# Designing a nanobody against a plasmid stabilization system protein

The target is an alphaproteobacterial plasmid stabilization system protein: MTEERFEVELTQGAEDDLETIHVYLAEHRSAEAAESLLDAFLEKIHTLERYPDRGSIPKELETLGIREFRQVLLDPYRLIYRVIGSKVFILVIADGRRDMQALLERRLLAR

The starting binder is a nanobody (VHH): QVQLVESGGGLVQPGGSLRLSCAASGSLSDIIRMGWYRQAPGEQRESVASMSIVGFTIYADSVKGRFTISRDNAKNTVALQMNSLKPEDTAVYYCHALESLDGKTTRYWGQGTQVTVSS

Co-folded model of the target and the binder:
């Protein structure tokens, strides 16, 4: 039997997050550092194609009774996603040392 | 195992255009990024443009606005449209693929295609 794969997509918000992080590192560290971090993110994203259920539930959302989002970590970054059917939608990529409660409420719960 | 074959290089006048193509074959399900590097004589190989499995693209500052990376009709082919070419773009252009499998990354390279921008 072939192993089932999930289709992983970036939302526009997550794409903007990734671009912001990449541009910052390229300007303040090096192009090589920025590419290395991108590749580490891509590796995490690739693992979601097979194991999307292994991510944890963000504590900030779980305390609100919200359990539909998961996250994987690339310290200090958090990559927050949602699984719908056979698809994984990456919604937020952010430095976890920020005020994550406010960020996640604004990005995931705002109308 | 991944095999990469470049095509589309050649001689072109300054201001001209070329389109490079890279055909990938083999076990492609774990490729997370593909793109183009170039190397001029006496210089180190440098990144030109790349595209990830989620469509995120990167361009070197020196080519931004002039070069466009895209996926061809088949998902396993990437192309580099190179417009407004300058003598400084003269180099061997290499297709590159990054594989991530079981927590290990592996880089694959094509044989290279020469691009020469000269009067």

The site is mostly helical. Hydrophobic target residues such as L18, L38 and L42, joined by V8 and L10 from a strand, lie among acidic ones such as E19, E35, D39 and E43. Target H46 sits on a helix and R5 in a loop.

Every structure here is predicted, and every outcome is calculated from those models rather than measured. Residues are numbered sequentially along each chain, without an antibody numbering scheme. Each candidate carries a mutation in the binder and is compared with the incumbent, the best design so far.

## CDR2 and CDR3 across the site

What does I58→N in CDR2 do? The candidate ranks far worse. Isoleucine rests against target H22 and L38, whereas asparagine leaves both and hydrogen-bonds to target E35. The binder's framework residues Y37 and S47 lose their own bonds to E35. New polar contacts elsewhere apparently cannot make up for these bonds and the lost hydrophobic cover.

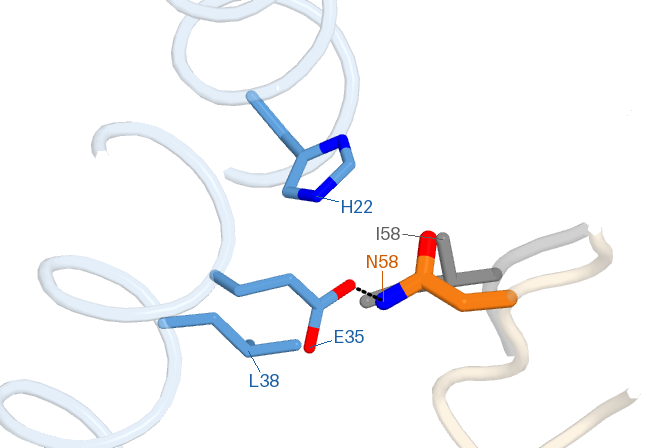
I58→N beside target H22, E35 and L38, with the old side chain gray, the new one orange and target residues blue. The close-ups each come from a single predicted structure, whose polar contacts are dashed; only those that persist from model to model count as bonds in the text.

How does S100→F fare in CDR3? The ranking is essentially unchanged. Serine only grazes target E43 and H46, and phenylalanine lies against both. There is room for a ring, but covering this polar surface seems to earn little.

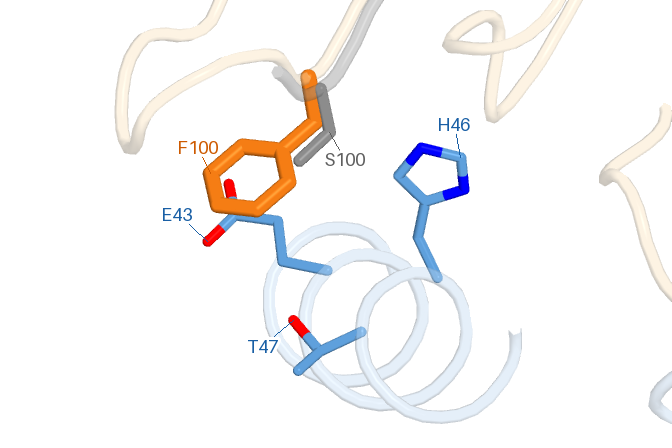
S100→F with target E43, H46 and T47.

Does S52→A in CDR2 make a difference? It is predicted to strengthen binding, and the candidate becomes the incumbent. Both side chains touch target L42, and a methyl group plausibly suits that leucine better than a hydroxyl does. Binder R33 also gains a salt bridge to target E35 while binder S47 loses its bond there, so the benefit may be partly indirect.

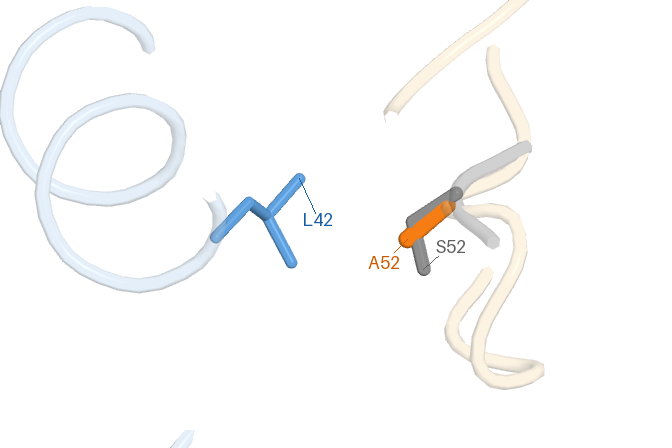
S52→A next to target L42.

What follows from V54→F in the same loop? The calculation disfavors it, and valine stays. In the incumbent, valine touches target L10, while phenylalanine also reaches V8 and I45. The wider contact does not explain the result, though the ring may be too bulky to sit comfortably.

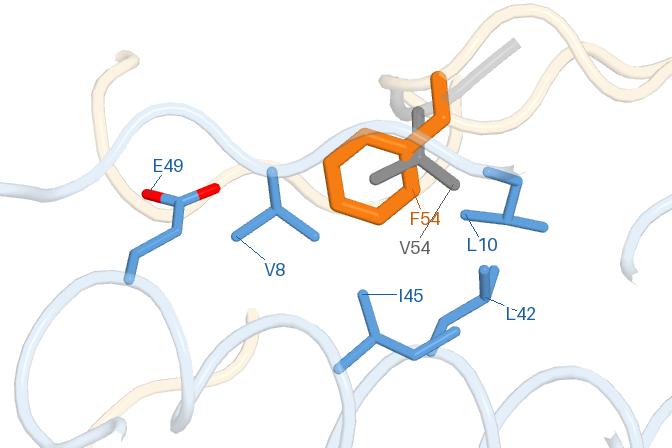
V54→F among target V8, L10, L42, I45 and E49.

## The CDR1 loop

Does S29→D change the ranking? It stays about level, so serine is kept. Either residue hydrogen-bonds to target R5 through the backbone, which may be why the added negative charge matters little.

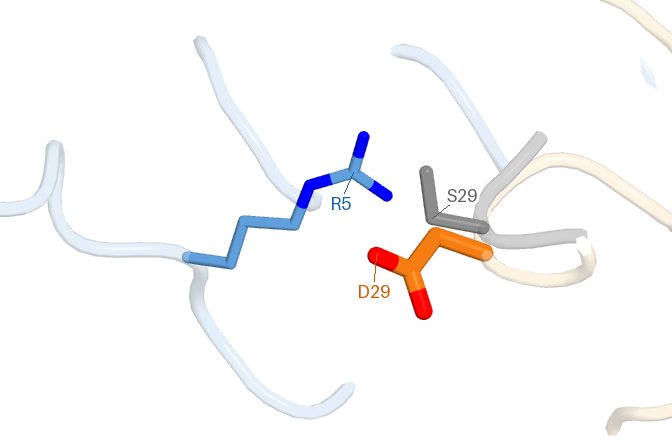
S29→D beside target R5.

And D30→S, next door? This mutation is predicted to weaken binding sharply. Aspartate forms a salt bridge with target R5 and a hydrogen bond with H46, but serine merely brushes H46. The backbone bond from binder S29 to R5 disappears too, suggesting that the carboxylate holds this stretch of loop against the target.

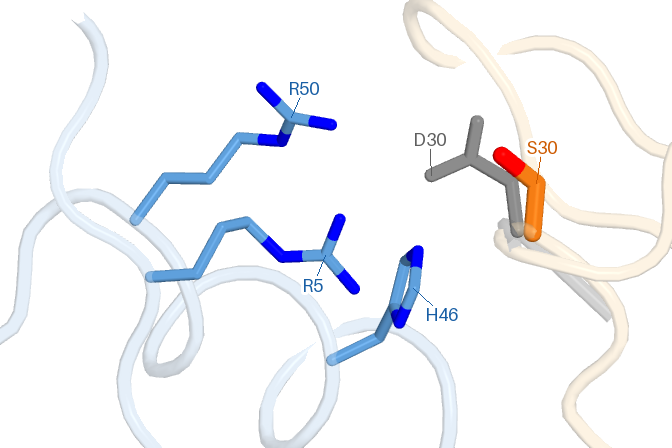
D30→S with target R5, H46 and R50.

## CDR3 and the acidic helix

How does the complex take L98→E? The mutation is predicted to destabilize it. Leucine lies against target D39, and glutamate puts a second negative charge close to that aspartate. Repulsion is the likely cost, despite a new hydrogen bond from binder T105 to target E43.

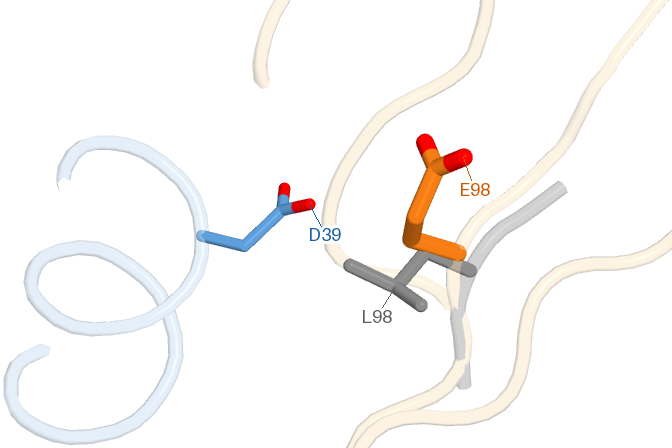
L98→E next to target D39.

What about R107→K? The calculation treats it as roughly neutral, and the incumbent stands. Arginine makes a salt bridge to target D39, while lysine finds no lasting partner. That bridge appears dispensable, perhaps because binder R33 also pairs with D39.

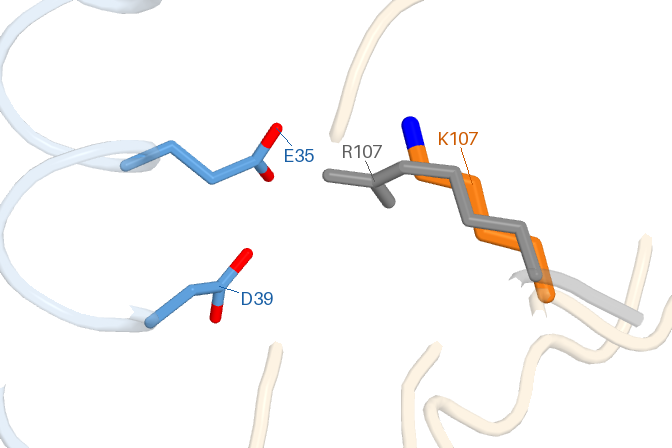
R107→K with target E35 and D39.

Where does S100→K land? It ranks far below the incumbent. Lysine replaces serine's glancing contacts with a salt bridge to target E43, which looks attractive and leaves the large drop unexplained. Phenylalanine is tolerated here, so size alone is an unlikely cause.

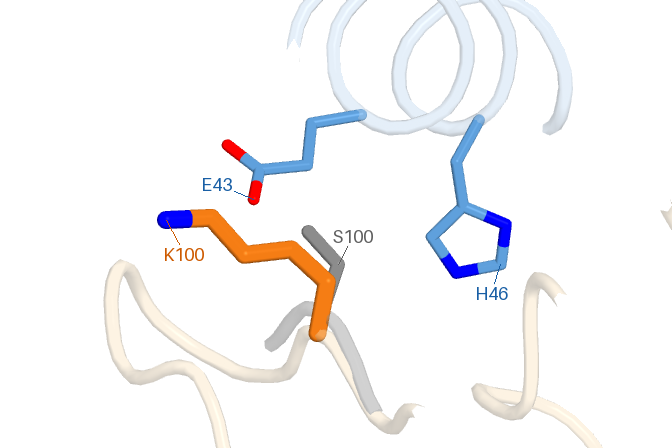
S100→K with target E43 and H46.

What happens with T105→R, further along CDR3? Predicted binding hardly moves, and threonine remains. Arginine keeps threonine's contact with target E43 and adds a salt bridge to it. A charge pair may give back little more than it costs to pull both groups away from water.

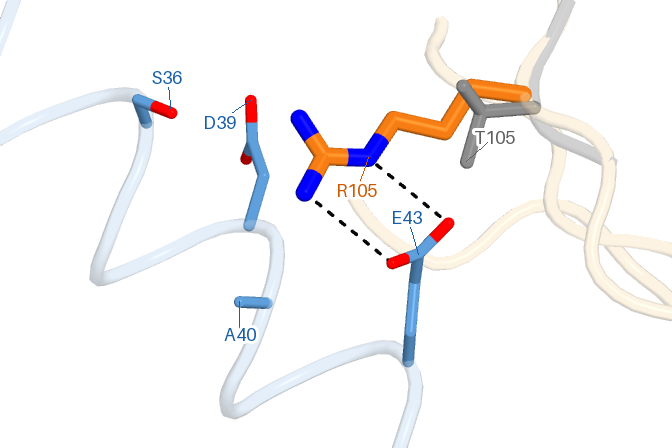
T105→R near target S36, D39, A40 and E43.

## CDR1 and CDR2 along the helices

How is F56→R in CDR2 judged? It ranks worse. Phenylalanine spreads over target E15, L18, E19 and L38. Arginine forms salt bridges with both glutamates and still touches L18, but it leaves L38. The ring's broad contact seems worth more than matching the nearby charges.

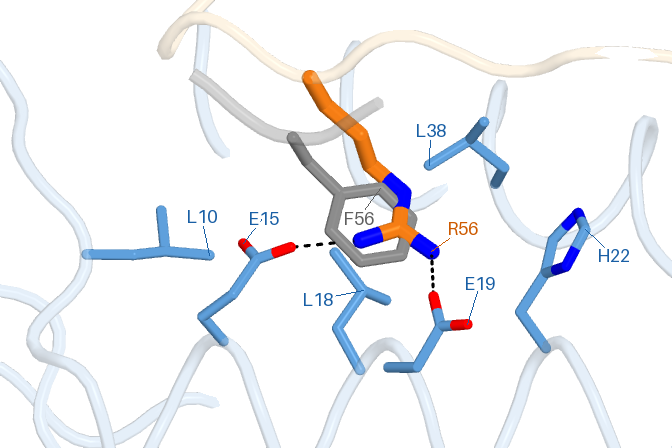
F56→R among target L10, E15, L18, E19, H22 and L38.

What comes of R33→N in CDR1? The calculation strongly disfavors it. Arginine lies along target L42 and makes salt bridges to E35 and D39, whereas the short, neutral asparagine keeps only L42. Binder S29 and D30 also lose their bonds to target R5, so R33 probably helps position the whole loop.

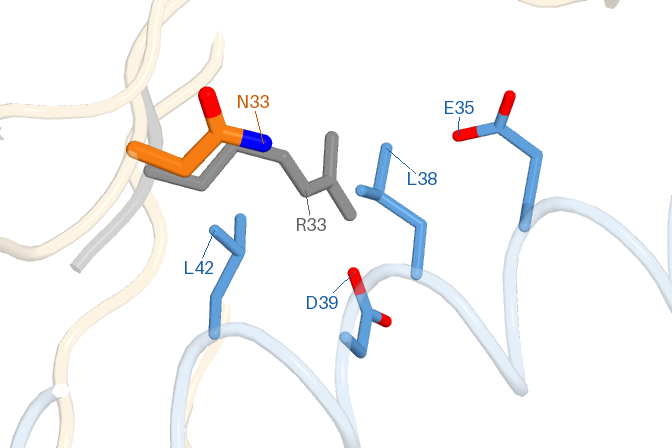
R33→N with target E35, L38, D39 and L42.

What is the effect of I53→K in CDR2? It is predicted to stabilize the complex, and this candidate, which also carries A52, takes over as incumbent. Isoleucine has no consistent contact in the previous incumbent, while lysine reaches target E49 to form a salt bridge. Binder S47 also regains its bond to target E35. These gains seem to outweigh lysine's closeness to the positive target R5.

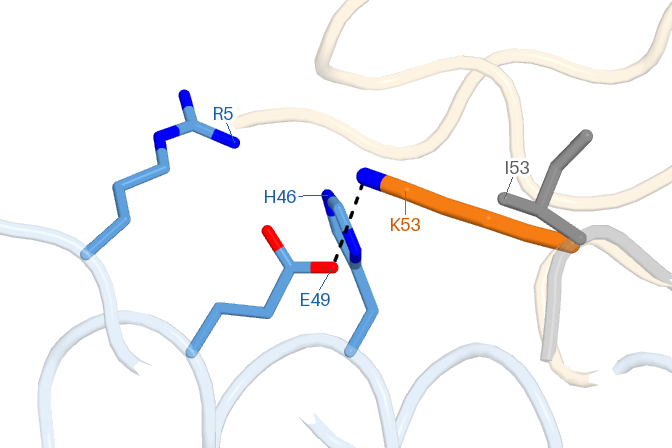
I53→K with target R5, H46 and E49.

## Side-chain size and polarity in CDR1 and CDR2

Does I32→V in CDR1 matter? The candidate ranks about even with the incumbent, which keeps isoleucine. Valine gives up target E43 but still meets L42 and H46, so a slightly smaller hydrophobic group appears sufficient.

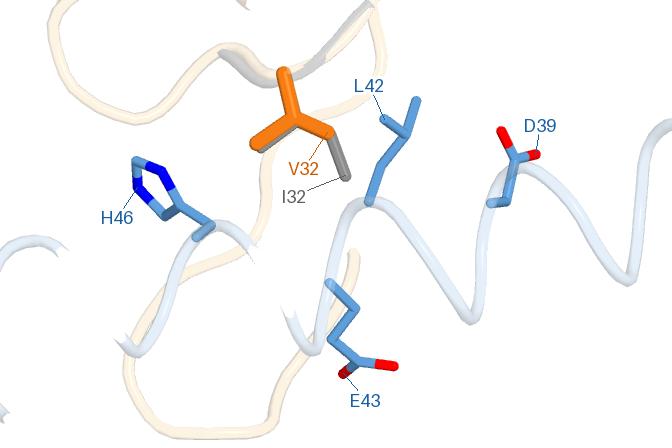
I32→V beside target D39, L42, E43 and H46.

How does D30→Y compare? It is predicted to weaken binding. Tyrosine only skims target R5, H46 and R50, losing aspartate's salt bridge to R5 and hydrogen bond to H46. As with serine, the missing carboxylate is the likely reason.

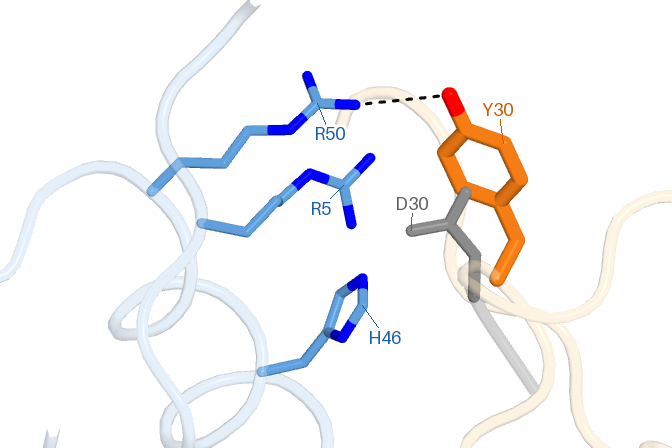
D30→Y with target R5, H46 and R50.

And if the mutation is I32→T? The calculation disfavors this candidate. Threonine keeps target H46 but loses L42 and E43, and binder R33 loses its salt bridge to target E35. Valine is nearly the same size and is tolerated, which points to threonine's polar hydroxyl as a poor neighbor for L42.

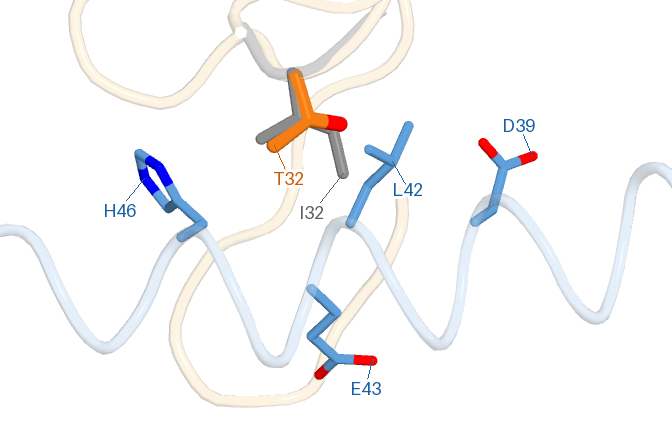
I32→T beside target D39, L42, E43 and H46.

What does S29→R bring? There is no appreciable change in rank, and serine stays. Arginine trades the backbone bond to target R5 for a salt bridge with target E3, while lying against the like-charged R5. These effects may cancel, and the position evidently tolerates either charge.

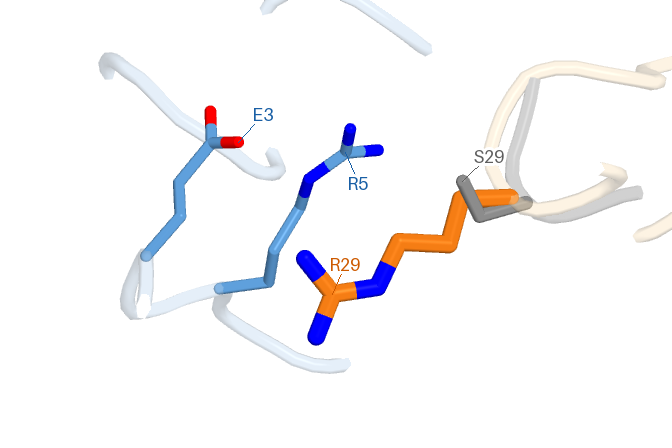
S29→R with target E3 and R5.

Is F56→Y in CDR2 favored or disfavored? It is neither, so phenylalanine is retained. Tyrosine preserves the contacts with target E15, L18, E19 and L38 and adds a hydrogen bond to E19. Taken with the arginine result, this suggests that the aromatic ring does most of the work.

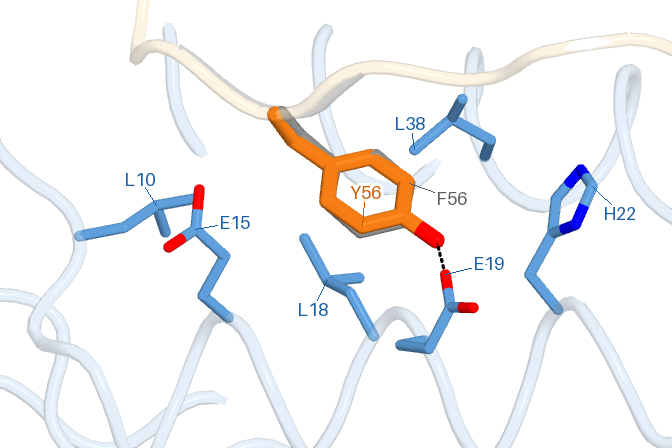
F56→Y among target L10, E15, L18, E19, H22 and L38.

## What this target wants from a binder

The best design overall carries S52→A and I53→K. It ranks better than the start, and its interface is predicted with confidence.

Its sequence is: QVQLVESGGGLVQPGGSLRLSCAASGSLSDIIRMGWYRQAPGEQRESVASMAKVGFTIYADSVKGRFTISRDNAKNTVALQMNSLKPEDTAVYYCHALESLDGKTTRYWGQGTQVTVSS

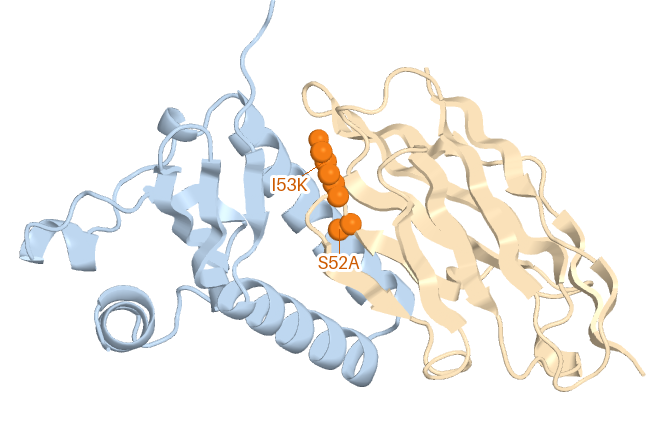
The final complex, with the target pale blue, the binder pale orange and the side chains that differ from the start as orange spheres.

The predictions favor a hydrophobic center with a few precisely placed charges. In CDR1, binder D30 supplies a carboxylate for target R5 and H46, and binder R33 a long positive side chain for target E35 and D39. In CDR2, lysine is preferred to isoleucine at 53, where it reaches target E49.

Target L42 is best met by nonpolar binder residues, with isoleucine or valine at 32 and alanine at 52. The calculation also favors a compact valine at binder position 54 against the target's strand, an aromatic ring at 56 over target L18 and L38, and isoleucine at 58 against target H22 and L38. Binder positions 29, 105 and 107 tolerate the substitutions tried.

The predictions argue against removing the binder's charges at 30 or 33, or introducing threonine at 32, asparagine at 58, arginine at 56, phenylalanine at 54 or glutamate at 98 beside target D39. Although the site is acidic, an extra salt bridge is no guarantee of better predicted binding: arginine at binder position 105 makes one for no gain, and lysine at 100 makes one yet ranks far worse.